Target, a bacterial protein containing a polymerase nucleotidyl transferase domain: MTKDLHMTNNRMLKELKNKLRIALHDSIISIRLFGSRARGDYDSESDIDVAFIVKDHNREIRNKILAIVTELESKYYIPLSITIFSNQDFKRLKKKERRIALDIEQEGITL

Starting binder, a 78-residue minibinder: DDAEILQKFFSAFNSIYLRLLRSGTFSDRALERFRDTQQELLRAIRRFLRTNGFSDDDLHELLREFWRFLREYRREVQ

The site runs along a target helix from R59 to S74, continues through the loop from Y77 to L80 and the strand residue I82, and includes a second loop carrying S44, E45 and D47. The binder faces it with helices 1 and 2 and the loop between them. All structures and outcomes here are computed, and none has been measured in an experiment.

Each candidate makes one mutation in the binder and is compared with the incumbent, the best design so far.

## Candidate 1: Q39I

Binder Q39, on helix 2, hydrogen-bonds to target E73. Does Q39I damage the interface?

Result: Yes, predicted binding suffers greatly, and the starting design stays. No reliable bound structure emerges. Isoleucine cannot donate a side-chain hydrogen bond, so it probably deprives the carboxylate of a partner.

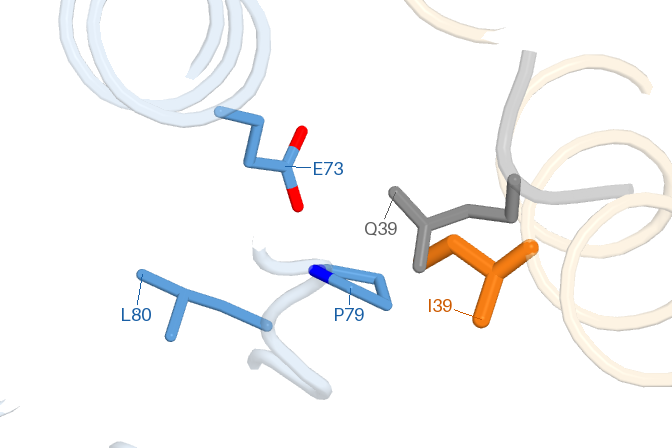
Q39I near target E73, P79 and L80, with the old side chain gray, the new one orange and target residues blue. In every panel, a dashed line is a polar contact in that particular model; the text goes by what most predictions agree on, which may be fewer bonds.

## Candidate 2: L42W

Binder L42, on helix 2, rests against target E73, Y77, I78 and P79. What does L42W do to the strength of the complex?

Result: It is predicted to weaken it, and the mutation is dropped. The binder's placement becomes uncertain. A position surrounded by these residues may be particular about shape, and a broad indole is a poor copy of leucine.

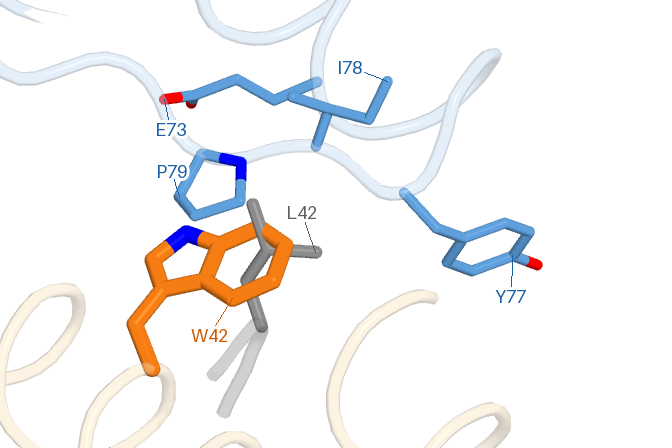
L42W with target E73, Y77, I78 and P79.

## Candidate 3: R35E

Binder R35, on helix 2, forms a salt bridge with target E73 and a hydrogen bond to the backbone of target L80. Does R35E improve binding?

Result: No, predicted binding is far worse, so arginine stays. The complex cannot be modelled with confidence. Glutamate can replace neither of arginine's interactions and would probably repel E73.

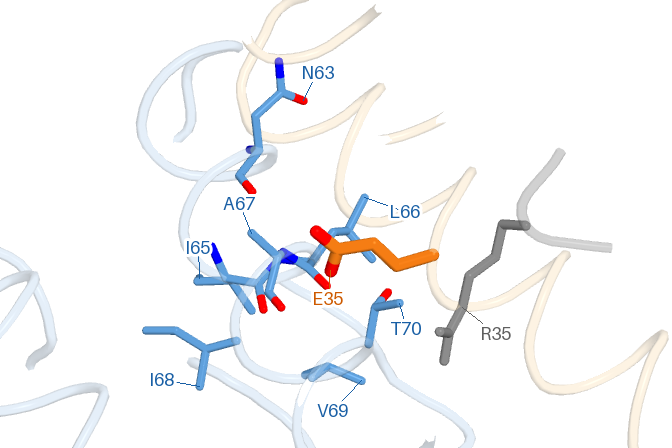
R35E laid onto the incumbent's pose, near target residues including L66, V69 and T70.

## Candidate 4: R43N

Binder R43, on helix 2, pairs with target D47 and lies against P79. Is R43N harmful to the interface?

Result: Yes, binding likely suffers badly, and the incumbent stands. There is no dependable bound model. Asparagine is short and neutral, so it presumably lacks both the reach and the charge to engage D47.

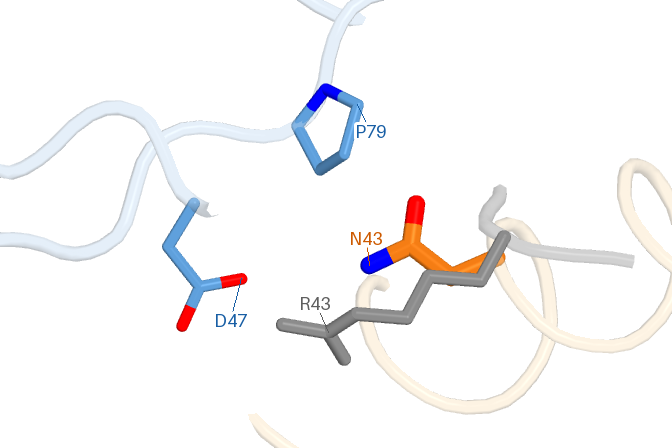
R43N laid onto the incumbent's pose, with target D47 and P79.

## Candidate 5: L18I

Binder L18, on helix 1, touches target A67 and T70. How does L18I affect the strength of the complex?

Result: It strengthens it greatly in the prediction, and this candidate becomes the incumbent. I18 keeps both contacts and adds target E71. Isoleucine has leucine's size but branches closer to the backbone, which may fit this stretch of the target helix more snugly.

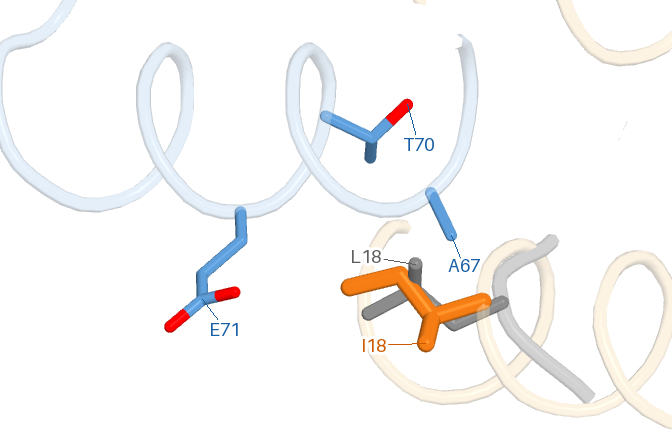
L18I with target A67, T70 and E71.

## Candidate 6: R46Y

Binder R46, on helix 2, hydrogen-bonds to the backbone of target Y77 and leans on Y77 and P79. Does R46Y make for better binding?

Result: No, computed binding is much worse, and the L18I design remains the incumbent. No trustworthy pose is found. A rigid ring probably cannot imitate a flexible arginine that lies along the loop while donating a hydrogen bond to it.

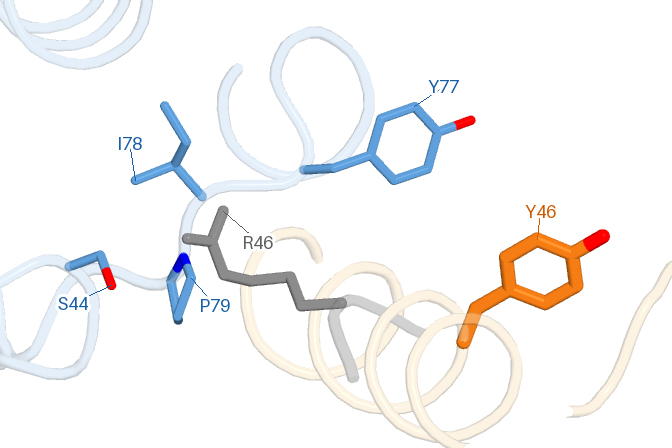
R46Y laid onto the incumbent's pose, with target S44, Y77, I78 and P79.

## Candidate 7: D28N

Binder D28, on helix 2, makes salt bridges with target R59 and R62. Does D28N damage the interface?

Result: No, binding likely holds at about the same level, and the incumbent stays. N28 hydrogen-bonds to both arginines, while binder I18 loses contact with target A67. A neutral acceptor appears able to stand in for the charge here.

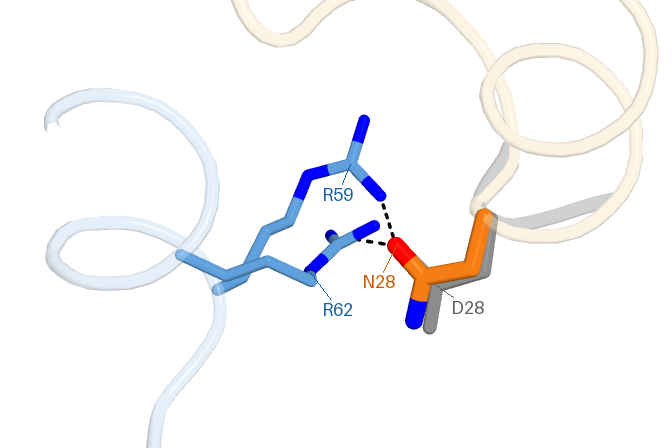
D28N with target R59 and R62.

## Candidate 8: N14H

Binder N14, on helix 1, sits against target T70 and S74 and hydrogen-bonds to S74. What does N14H do to the strength of the complex?

Result: It is predicted to weaken it sharply, so asparagine is kept. The binding arrangement is left uncertain. Histidine can form hydrogen bonds, but its larger ring may not reproduce the geometry that the small amide offers S74.

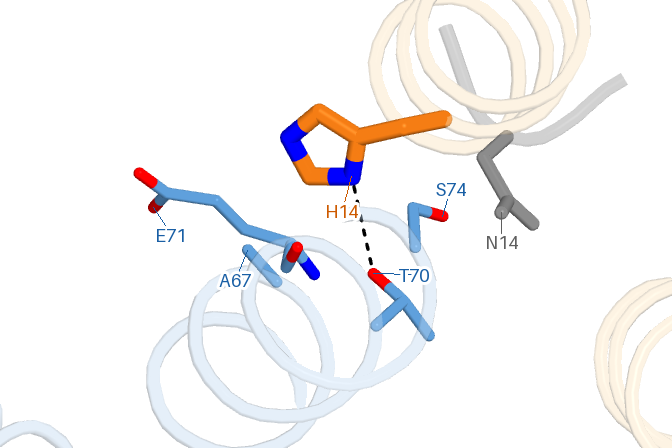
N14H with target A67, T70, E71 and S74.

## Candidate 9: F26V

Binder F26, in the loop between the helices, hydrogen-bonds to target R59 through its own backbone. Does F26V improve binding?

Result: Yes, predicted binding improves, and the new incumbent carries both L18I and F26V. V26 makes the same backbone bond, so its contacts do not explain the gain. The smaller side chain may let the loop settle more favorably.

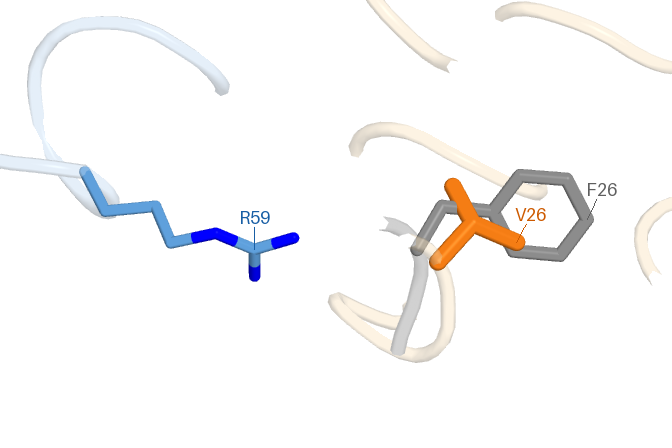
F26V with target R59.

## Candidate 10: Y17F

Binder Y17, on helix 1, lies against target T70. Does Y17F hurt the interface?

Result: Yes, binding likely suffers, and tyrosine stays. F17 still touches T70. Binder Q38 gains a hydrogen bond to T70 and binder R46 reaches target I78, but binder N14, I18 and D28 lose packing against target S74, E71 and R59, respectively. The full tyrosine, hydroxyl included, may help set how the binder sits.

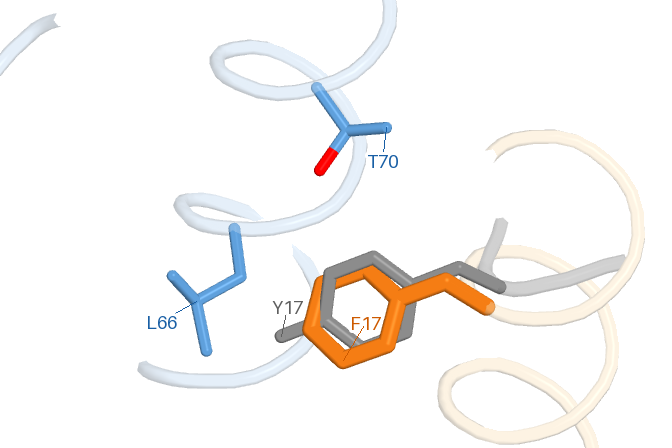
Y17F with target L66 and T70.

## Candidate 11: F13A

Binder F13, on helix 1, makes no consistent contact with the target. What does F13A do to the strength of the complex?

Result: It weakens it greatly in the model and is not kept. A13 makes no steady contact either, yet binder G24 and Q38 lose hydrogen bonds to target R59 and E73, and binder R35 leaves target L66. The ring probably supports the binder's own fold, holding other residues in place.

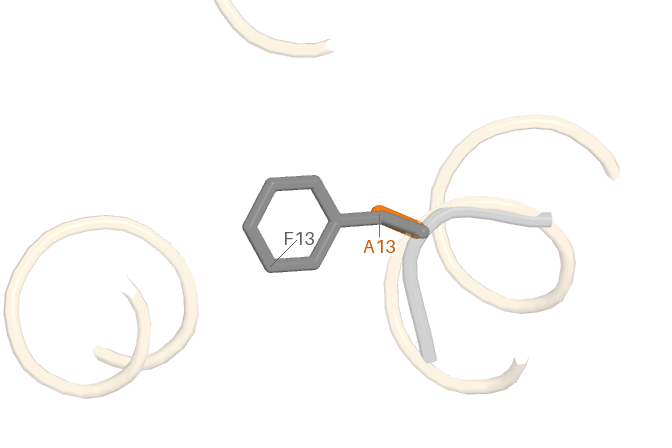
F13A, with no target residue close enough to be drawn.

## Candidate 12: L21I

Binder L21, on helix 1, contacts target N63, L66 and A67, and its backbone hydrogen-bonds to N63. Does L21I improve binding?

Result: No, it makes predicted binding worse, so leucine stays. I21 keeps the same contacts. Binder R22 and L49 pick up target A67 and Y77, respectively, while binder R46 stops packing against target Y77 and P79. The altered branching may shift the whole binder, so a swap that helps at position 18 need not help here.

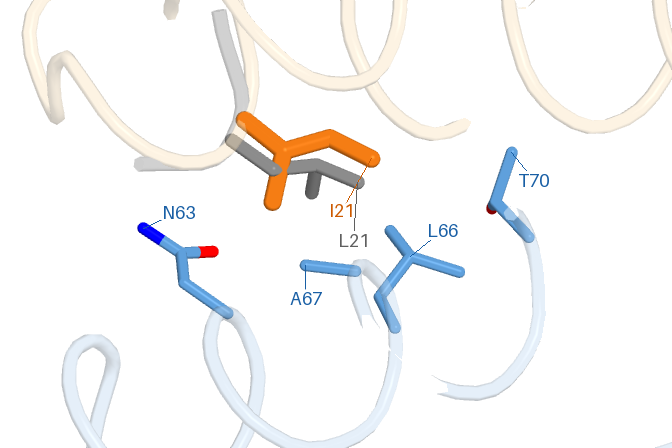
L21I with target N63, L66, A67 and T70.

## Candidate 13: L42I

In the incumbent, binder L42 touches target E73, Y77 and P79. Does L42I damage the interface?

Result: Yes, binding likely suffers severely, and the mutation is discarded. No convincing bound structure is obtained. Since size and hydrophobicity hardly change, leucine's particular shape is probably what suits this spot.

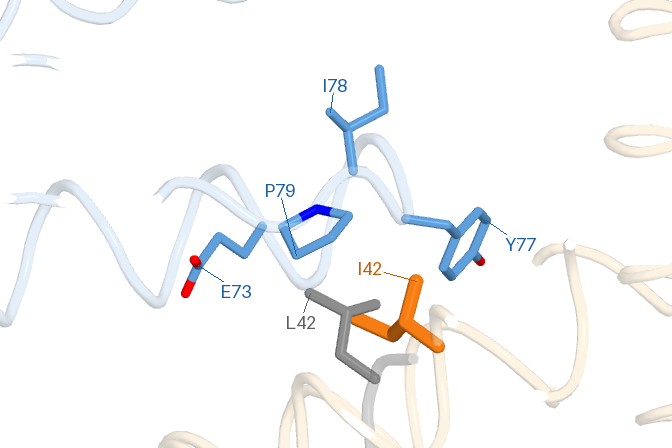
L42I with target E73, Y77, I78 and P79.

## Candidate 14: N14I

Binder N14 packs against target T70 and S74, with a hydrogen bond to the serine. How does N14I change the strength of the complex?

Result: It is expected to weaken it greatly, and the incumbent stands. I14 touches both residues but loses the hydrogen bond. Together with N14H, this suggests a need for a small, precisely placed polar group.

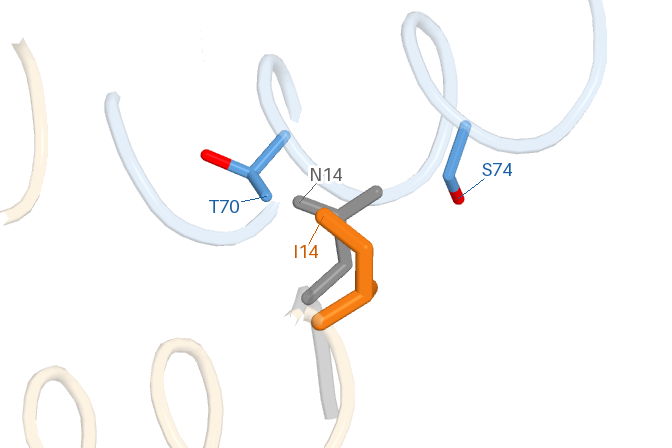
N14I with target T70 and S74.

## Candidate 15: L42K

Binder L42 meets the acidic target E73 as well as Y77 and P79. Does L42K improve binding?

Result: No, modelled binding is worse, and leucine stays. K42 keeps P79, loses Y77, forms a salt bridge with E73 and hydrogen-bonds to the backbone of target L80. Binder R35 loses those same two polar interactions, and binder N14 loses packing on target S74. Despite new contacts from binder F10, Q38 and I45, lysine seems mainly to take over R35's partners while giving up leucine's fit.

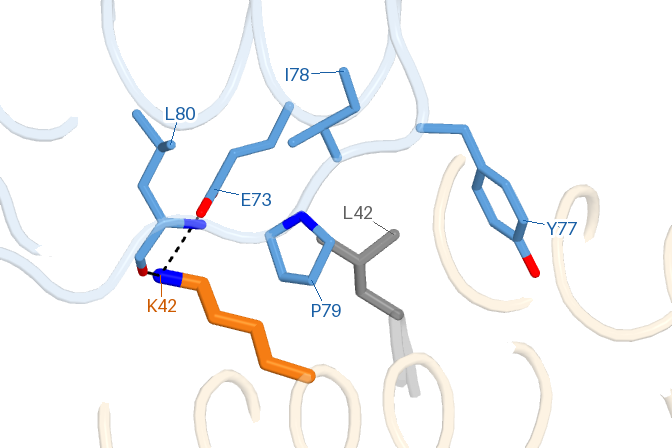
L42K with target E73, Y77, I78, P79 and L80.

## Candidate 16: L42W

Binder L42 contacts target E73, Y77 and P79, now in a design carrying L18I and F26V. Does L42W damage the interface in this setting?

Result: Yes, predicted binding falls steeply, and the incumbent is unchanged. W42 lies against target Y77, I78 and P79 but not E73. Binder R35 and Q38 lose hydrogen bonds to target L80 and E73, and binder N14 loses packing on target S74, although binder R22 gains target A67 and E71. The large ring probably fits only by disturbing its neighbors.

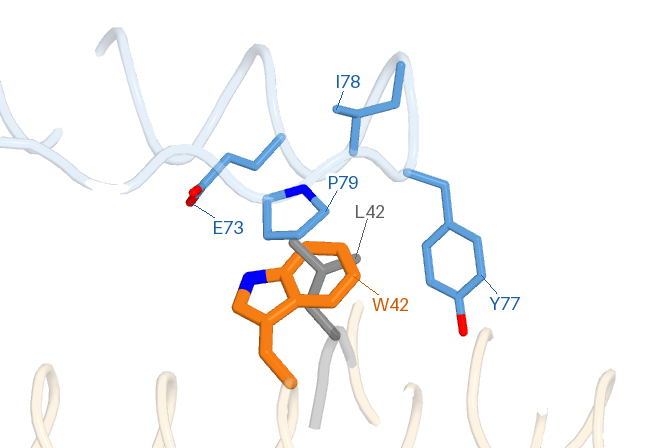
L42W with target E73, Y77, I78 and P79.

## Candidate 17: R35W

In the incumbent, binder R35 lies against target L66 in addition to bonding with E73 and the L80 backbone. What does R35W do to the strength of the complex?

Result: It weakens it greatly in the prediction, so arginine is retained. The binder cannot be placed reliably. Tryptophan, like glutamate, lacks the long, positively charged side chain that probably lets R35 link the target's helix and loop.

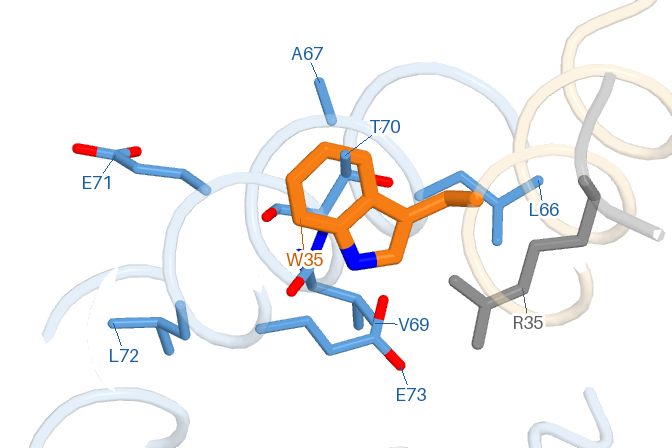
R35W laid onto the incumbent's pose, near target residues including L66, V69, T70 and E73.

## Candidate 18: Y17L

Binder Y17 rests its side chain on target T70. Does Y17L improve binding?

Result: No, computed binding is far worse, and tyrosine stays. L17 still meets T70, but binder G24 loses its backbone bond to target R59, and binder R35 and R43 lose packing on target L66 and P79. Since phenylalanine costs less, both ring and hydroxyl probably help position the binder.

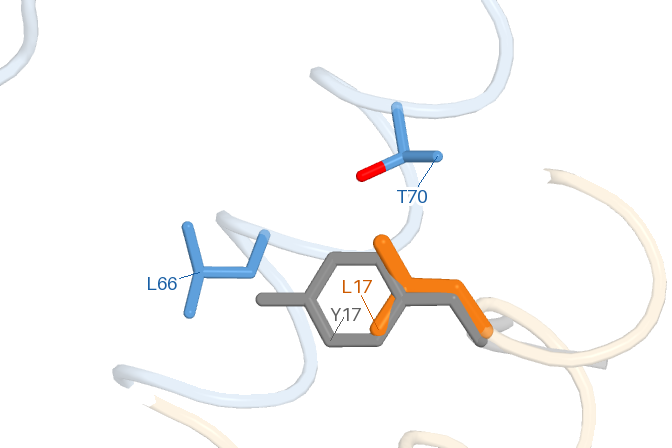
Y17L with target L66 and T70.

## Candidate 19: R22F

Binder R22, on helix 1, only grazes target A67 and E71. Does R22F damage the interface?

Result: Yes, binding likely suffers, and the incumbent stands. F22 packs against target N63, K64 and A67, and binder Q38 and L49 gain contacts. However, binder N14 and I18 lose packing on target S74 and E71, and binder G24 loses its bond to target R59. The ring may win its contacts by pulling the binder out of a better position.

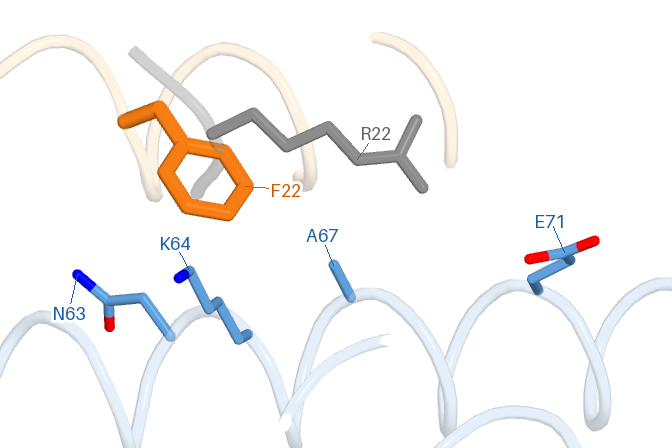
R22F with target N63, K64, A67 and E71.

## The final design

The best design overall is candidate 9, which carries L18I and F26V: DDAEILQKFFSAFNSIYIRLLRSGTVSDRALERFRDTQQELLRAIRRFLRTNGFSDDDLHELLREFWRFLREYRREVQ

It is predicted to bind far better than the starting design, and its interface is modelled with confidence.

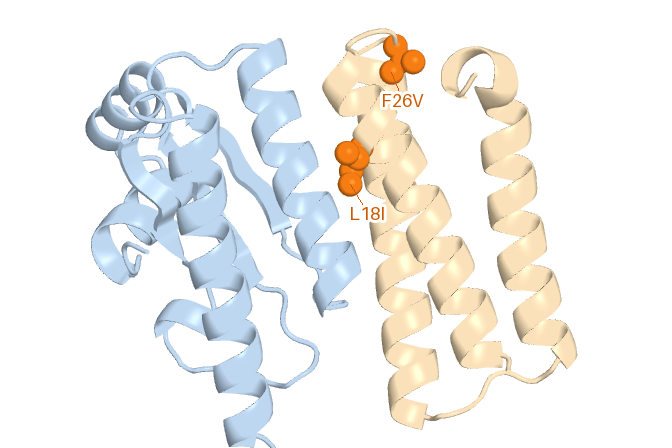
The whole final complex, with the target pale blue, the binder pale orange and the side chains that differ from the start as orange spheres.

## What this target wants from a binder

Along the target helix, the predictions favor closely fitted side chains from binder helix 1: isoleucine at 18 against A67, T70 and E71, leucine at 21 against N63, L66 and A67, tyrosine at 17 against T70, and asparagine at 14 bonding to S74. They also favor keeping F13, which seems to support the interface indirectly.

On binder helix 2, they favor hydrogen-bond donors and positive charges around a leucine at 42. R35 and Q39 serve target E73, R43 pairs with target D47, and R46 holds the backbone of target Y77. Binder Q7, F10, Q38, I45 and R50 also make contacts, but their preferences are untested.

Near target R59 and R62 there appears to be more freedom. Binder position 28 does about equally well with aspartate or asparagine, and position 26, which binds through its backbone, does better with valine than phenylalanine.

The predictions argue against removing the polar partners of target E73, D47 and S74, replacing binder L42 with a bulkier, differently branched or charged residue, and adding contacts, as R22F does, at the expense of those already in place.